The target was a putative transcriptional regulator from Halobacteria, possibly one domain of a larger protein. Its site combined a largely polar helical surface with neighbouring strands and a loop rich in basic side chains.

Target sequence: MVETNQFQEAVSTPTDGEGCCSPAPQPDAAVVEADVRLLSALASETRYEALRVLADAEGERCACEIERALPVSQSAVSQALGALYDAGLVERRKEGRWRYYRPTERARAVIETLDAVRSERR

Starting binder: PYEELVDLIDELAWNFMNEFARALDAYEAGGGDEREVIREIRRILDDILRDNPDDEDLRELRRRIDEIFFA

The predicted pose of the binder on its target:
């Protein structure tokens, strides 16, 4: 049950003003860097759509199947898949000339989280 | 020379291999002159680079094709 904290952070309790100047703890720099790198890889409509096509499919898909699902050029899909691979969001393999992709466990976890957050807003 | 081209594509343009696949497969099936397939690959790569002008690996592939086959 996750409904216990619906609006606690959205509502600020008024104070007499000066108490809010206390410094907050600094986040772990390594965690911030890794998370920003991951999120930056997904901050592209083409890259995210390509990942979503893979995550919604059963098994792996070749680049041509992803191209047919997206309204972008073949080379844009190829570039997007390469960027997702470099970011650890897809796995890849070859069979002859054909290149096949599937999401990593990390990518599946990110997509699952996004879906969960979307459902909570309803 | 042709085998080296295929190795370079696999190394520097792995994710773009599907774009070259028809030309490579046609040549391997006995489809003509080696120089013709190399020129076709260069043409395809130039099209890809038009959409991806800052891709360092594709630019390196473009340079290596010229060095090896057109120097």
């Amino acid at each position: 049950m996750v409904e216990t904290n619906q609006f606690q952070e959205a509502v600020s309790t008024p104070t007499d003003g000066e108490g809010c100047c206390s410094p907050a703890p600094q986040p772990d720099a390594a965690v911030v860097e890794a998370d920003v790198r991951l999120l930056s890889a997904l901050a592209s409509e083409t890259r995210y759509e390509a990942l979503r096509v893979l995550a919604d499919a059963e098994g792996e898909r070749c680049a041509c199947e992803i191209e047919r699902a997206l309204p972008v050029s073949q080379s844009a899909v190829s570039q997007a898949l390469g960027a997702l691979y470099d970011a650890g969001l897809v796995e890849r393999r070859k069979e002859g000339r054909w290149r096949y992709y599937r999401p990593t466990e990390r990518a599946r976890a990110v997509i699952e989280t996004l879906d969960a957050v979307r459902s909570e807003r309803r | 020379p042709y085998e080296e081209l295929v190795d370079l594509i696999d190394e520097l343009a792995w994710n773009f291999m599907n774009e070259f696949a028809r030309a490579l497969d046609a040549y391997e099936a006995g489809g003509g002159d080696e120089r013709e397939v190399i020129r076709e690959i260069r043409r395809i790569l130039d099209d890809i680079l038009r959409d991806n002008p800052d891709d360092e690996d594709l630019r390196e592939l473009r340079r290596r094709i010229d060095e090896i086959f057109f120097a």

The binder's second helix lay across target residues Q74, S75, S78, Q79 and G82 on the helical side, and R92, R93, K94, R97, W98, R99 and Y101 on the other. The binder had 71 residues, so any higher number belongs to the target. Each design was made from, and compared with, the best so far, called the parent. All structures and effects were computed, and none was confirmed by experiment.

## Design 1

D10Y, N18Q and L24K came together. Binder D10 had formed salt bridges with target K94 and R99, N18 had touched W98 and hydrogen-bonded to the R99 backbone, and L24 had rested against R97. The combination was predicted to be severely damaging, leaving no reliable binding arrangement. Removing an acid and adding a lysine probably suited this basic surface poorly.

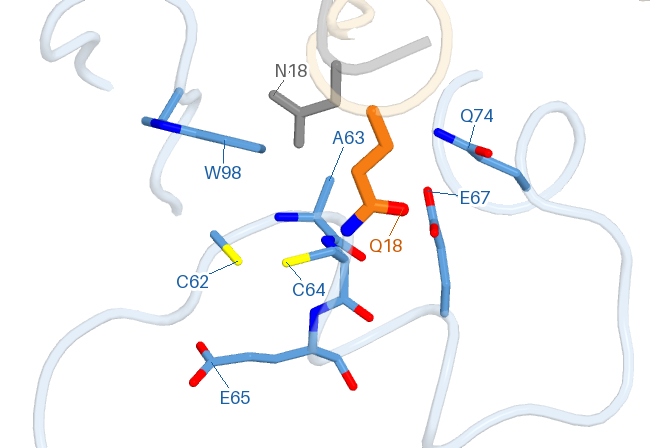
N18Q overlaid on the parent's pose near target C64, Q74 and W98, with the old side chain gray, the new one orange and target residues blue. Dashes in these pictures mark polar contacts in a single prediction; the text follows the consensus of the predictions, so the two can differ.

## Design 2

W14F reduced a ring lying against target R92, R93, K94, R99 and Y101, while D55N altered a loop residue without a steady partner. The pair was predicted to be advantageous and became the parent. F14 kept all but the Y101 contact and added a backbone hydrogen bond to R99, and N55 hydrogen-bonded to Q79. Either a better-seated ring or the new loop contact could have been responsible.

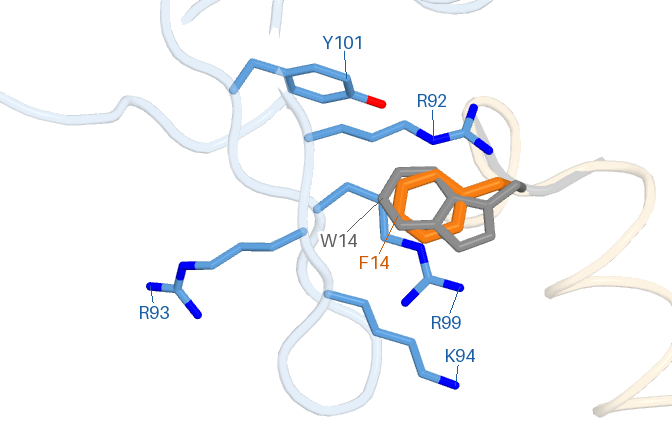
W14F among target R92, R93, K94, R99 and Y101.

## Design 3

Next came N15D, F16Y and E19L. Binder N15 had touched target G82 and hydrogen-bonded to S78, R92 and Y101; F16 had lain against S78 and Q79; E19 had contacted Q74, S75 and S78. The predicted effect was very damaging, and the binder could not be placed with confidence. All three bordered S78, so any might have disturbed the fit there.

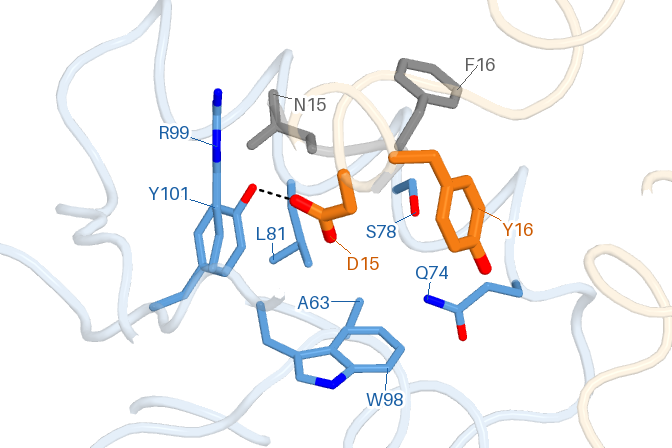
N15D and F16Y with target S78, L81 and Y101.

## Design 4

F14E replaced the ring lying on the target strands, and N15S shortened the partner of R92 and Y101. Together they were predicted to be damaging. E14 formed salt bridges with R92 and R99 but lost R93 and K94, while S15 kept only its backbone bond to S78. Charge pairing apparently did not repay the lost packing and hydrogen bonds.

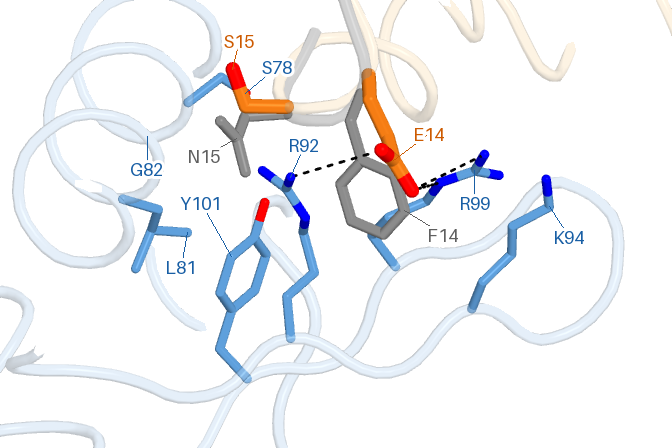
F14E and N15S near target S78, R92, R99 and Y101.

## Design 5

N15D alone put an acid in place of the amide bonded to target R92 and Y101. This change, predicted to be advantageous, was carried forward. D15 kept the S78, G82 and Y101 contacts, added packing against Y101 and formed a salt bridge with R92. Adding a complementary charge with little change of shape probably outweighed the hydrogen bonds lost at binder N18 and E19.

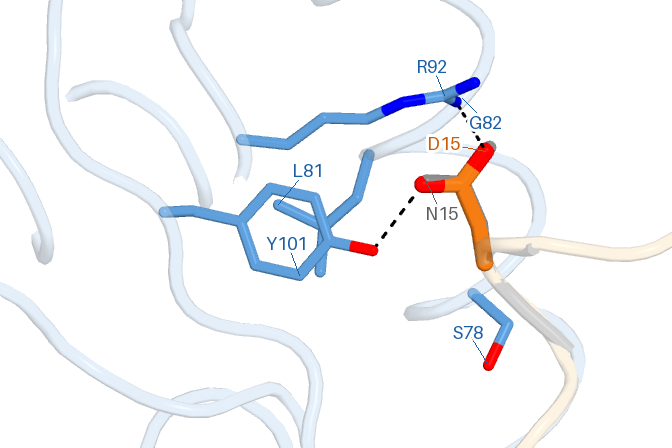
N15D beside target S78, G82, R92 and Y101.

## Design 6

Y2D and A21Q changed two neighbours of target R97, which Y2 had hydrogen-bonded and A21 had touched. They were predicted to be strongly damaging, and no dependable complex emerged. Aspartate may have lacked the tyrosine's reach, or glutamine may have crowded the arginine.

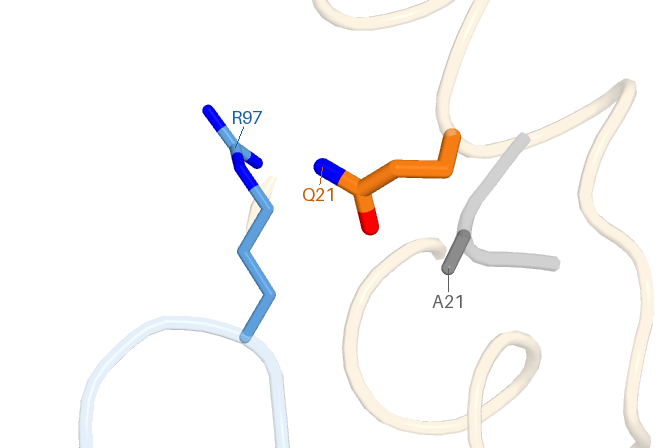
A21Q next to target R97.

## Design 7

D10P, D15E and L24Q altered, respectively, the acid paired with target K94 and R99, the acid paired with R92, and a leucine against R97. The set was predicted to be highly damaging, with the binder's position unresolved. Proline removed a charge and could have distorted the first helix, although the longer acid or the polar glutamine may also have contributed.

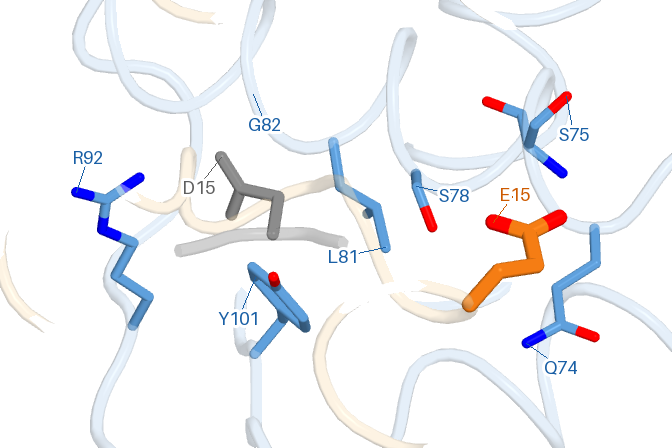
D15E overlaid on the parent's pose near target S78, R92 and Y101.

## Design 8

F16L removed the ring covering target S75, S78 and Q79, and A21P replaced the alanine against R97. This pairing was predicted to be severely damaging and gave no trustworthy pose. Both lost aromatic packing and a proline within the main binding helix were plausible causes.

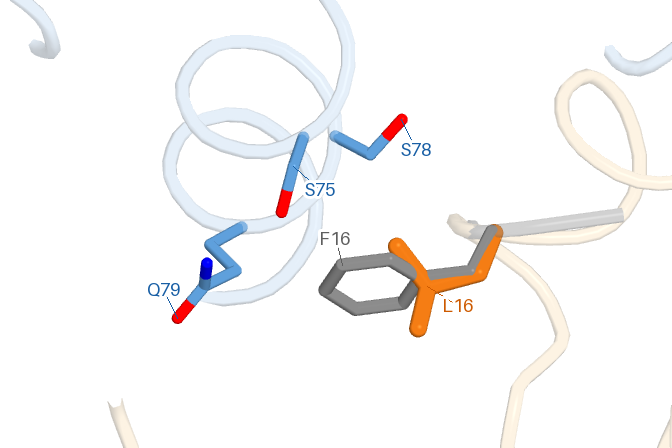
F16L beside target S75, S78 and Q79.

## Design 9

F14N exchanged the ring on target R92, K94 and R99 for a small amide, and E28F removed an acid paired with R97. The prediction was of a very damaging effect, without a settled interface. Losing both packing and charge pairing probably weakened the modelled hold on the basic patch.

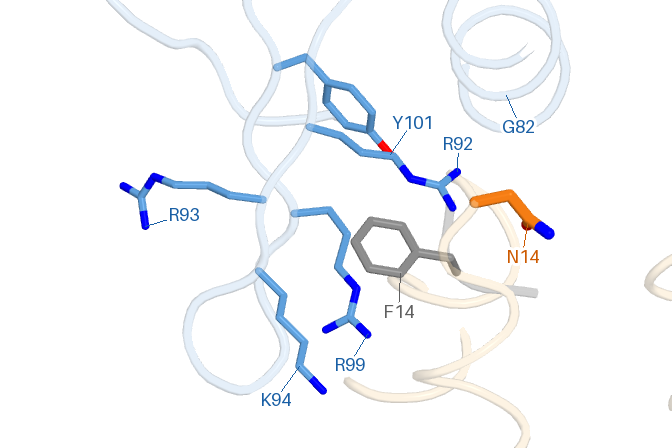
F14N overlaid on the parent's pose near target R92, K94 and R99.

## Design 10

F14H and D15L changed the adjacent ring and acid that both engaged target R92. They were predicted to be strongly damaging, and the docking became uncertain. Histidine is smaller and more polar than phenylalanine, and leucine cannot form a salt bridge, so either could have undermined this contact.

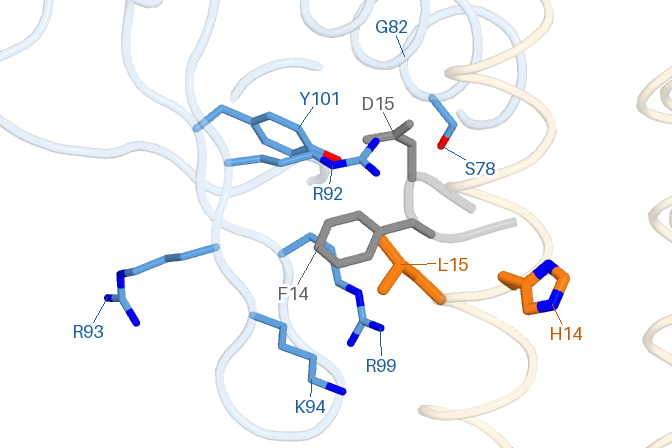
F14H and D15L overlaid on the parent's pose near target R92, R99 and Y101.

## Design 11

F16L returned at the contact with target S75, S78 and Q79, now with L24V shortening a side chain against R97. Though both remained hydrophobic, the result was predicted to be highly damaging, with no reliable placement. No proline was introduced this time, which raised suspicion of F16L without isolating it.

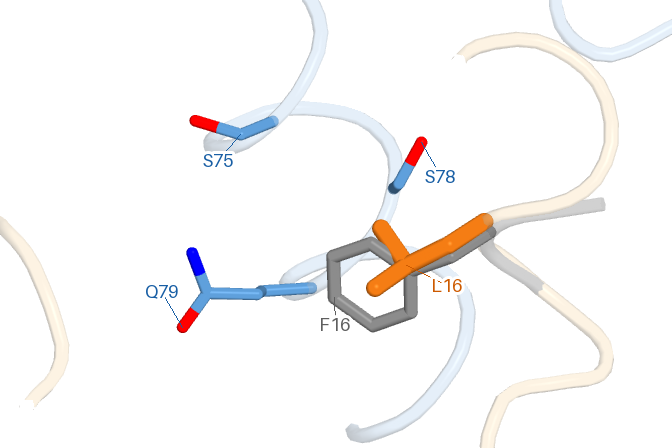
F16L with target S75, S78 and Q79.

## Design 12

F14Q replaced the ring against target R92, K94 and R99, while L24Y enlarged a neighbour of R97. The two were predicted to be severely damaging, leaving no contacts that could be trusted. Glutamine may have substituted poorly for a flat nonpolar face, or tyrosine may have been too bulky.

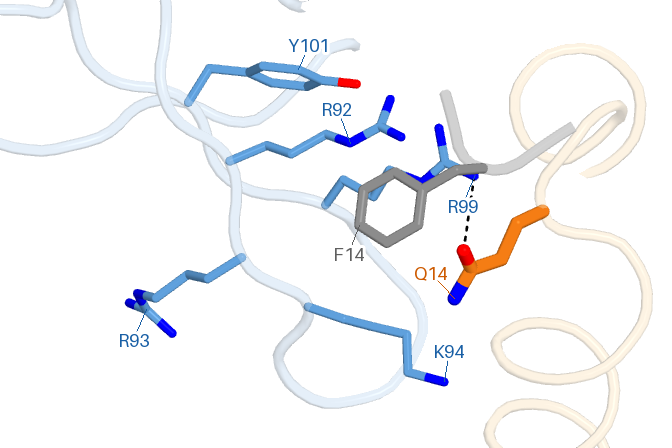
F14Q among target R92, K94, R99 and Y101.

## Design 13

M17V shortened the methionine lying against target R97 and R99. It was predicted to be damaging. V17 still touched both arginines, but binder A21 lost its contact with R97. A short, branched side chain probably accommodated the arginines less well than flexible methionine.

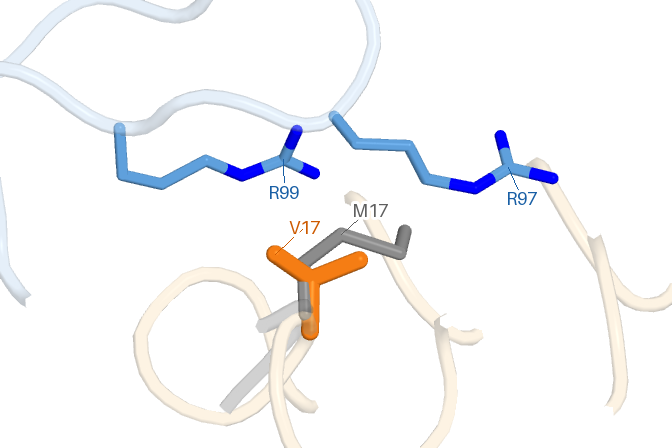
M17V beside target R97 and R99.

## Design 14

N18Q, E19L and R22P were combined. Binder N18 had only grazed target C64 and Q74, E19 had touched Q74 and S75 and bonded to the S75 backbone, and R22 had no steady partner. Predicted to be advantageous, all three entered the parent. Q18 reached W98, L19 kept the packing without the hydrogen bond, and D15 gained packing against S78. Better surface fit may have helped, but the contacts did not explain any role for P22, which still lacked a partner. With N15D and E19L both now accepted, F16Y became the likeliest problem in design 3.

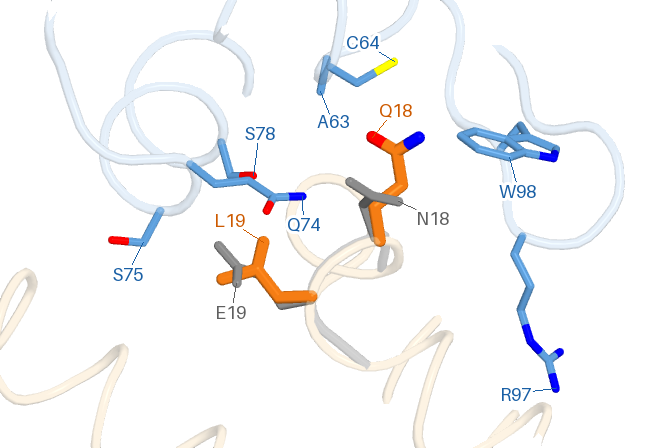
N18Q and E19L near target Q74, S75 and W98.

## Design 15

D15S and E28Q removed the acids paired with target R92 and R97, and F16T removed the ring on S75, S78 and Q79. The trio was predicted to be very damaging, and no convincing complex remained. Losses on both sides of the site probably added up.

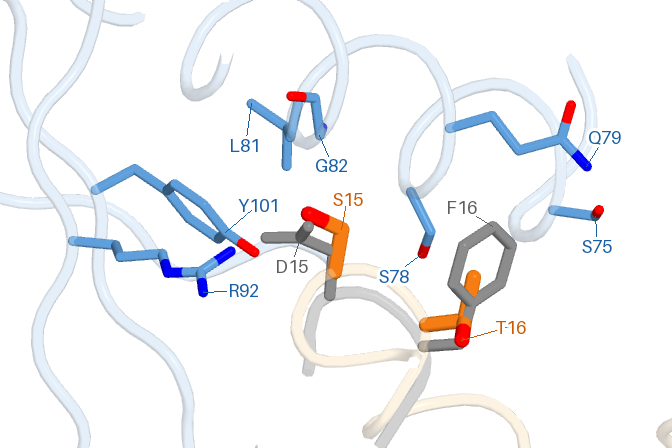
D15S and F16T near target S78, Q79, R92 and Y101.

## Design 16

M17W put a large ring where methionine had met target R97 and R99. The predicted effect was damaging. W17 touched R99 and hydrogen-bonded to the R97 backbone, but binder A21 and L24 lost R97, and F14 lost its bond to R99. As with valine, a less adaptable side chain seemed to unsettle neighbouring contacts.

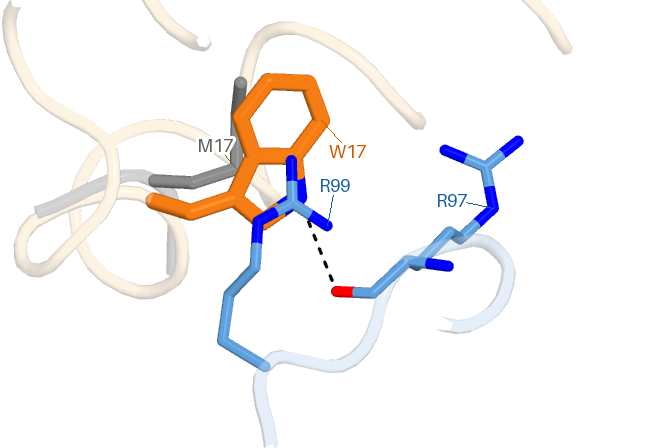
M17W beside target R97 and R99.

## Design 17

D10Q and E28W removed the acids facing target K94, R99 and R97, while F16G stripped the side chain from the S75, S78 and Q79 contact. These changes were predicted to be strongly damaging, with no well-defined pose. Lost salt bridges, lost packing and a helix loosened by glycine could each have mattered.

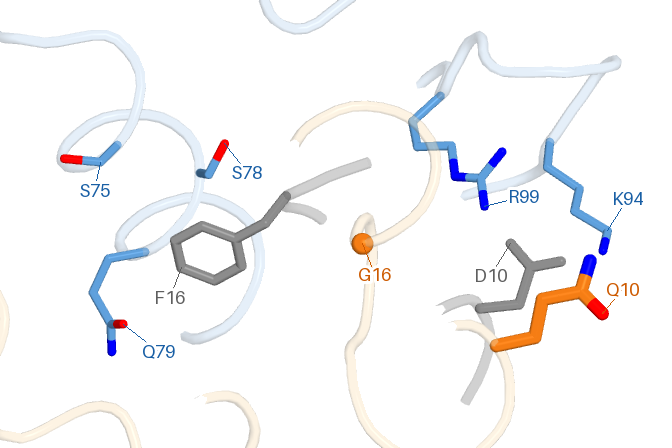
D10Q and F16G overlaid on the parent's pose near target S75, S78, Q79, K94 and R99.

## Design 18

F16N replaced the ring on target S75, S78 and Q79, and D25I removed a salt bridge to R97. The pair was predicted to be highly damaging, and the binder had no secure position. This fitted a need for phenylalanine at 16, although the missing acid offered another explanation.

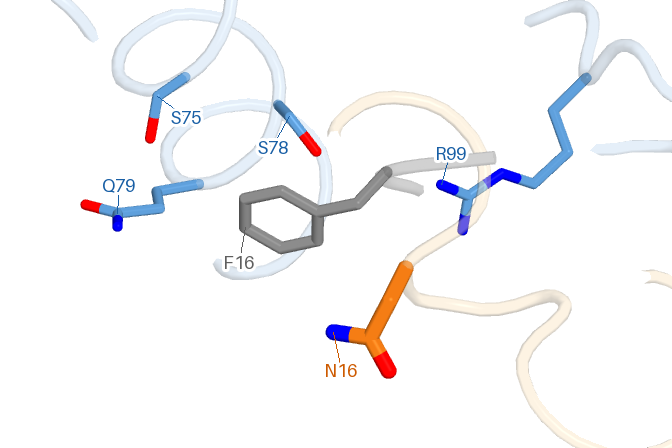
F16N near target S75, S78 and Q79.

## What the predictions favored

Design 14 was the best overall, carrying W14F, N15D, N18Q, E19L, R22P and D55N. Together these were predicted to be highly advantageous over the start, with a confidently modelled interface.

Final binder: PYEELVDLIDELAFDFMQLFAPALDAYEAGGGDEREVIREIRRILDDILRDNPDNEDLRELRRRIDEIFFA

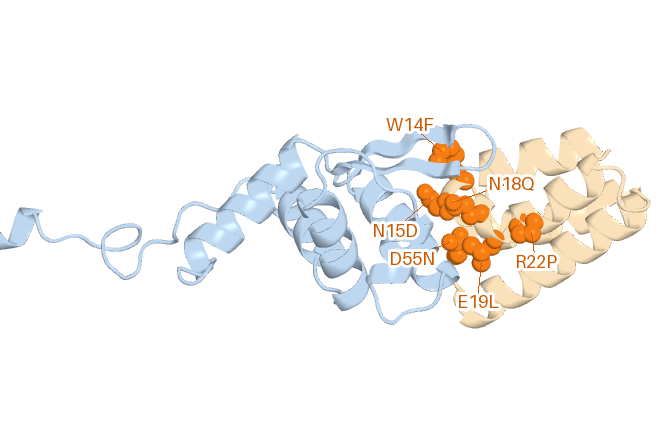
The final complex, with the target pale blue, the binder pale orange and side chains that differ from the start as orange spheres.

The predictions favored a core at binder positions 14 to 17: phenylalanine against the long basic side chains of the target strands, aspartate pairing with R92 and bonding to Y101, a second phenylalanine across S75, S78 and Q79, and flexible methionine against R97 and R99. Only the preferences at 15 and 17 were isolated by single changes. Around this core, the best binder had glutamine at 18 against W98, leucine at 19 against Q74 and S75, and asparagine at 55 bonded to Q79. It kept acids at 10, 25 and 28 for the target's K94, R99 and R97, with alanine at 21 and leucine at 24 flanking R97.

The predictions argued against valine or tryptophan at 17 and, on the weaker evidence of combined changes, against polar residues at 14, replacing the residues at 16, 21 or 24, or removing the acids that faced the basic patch.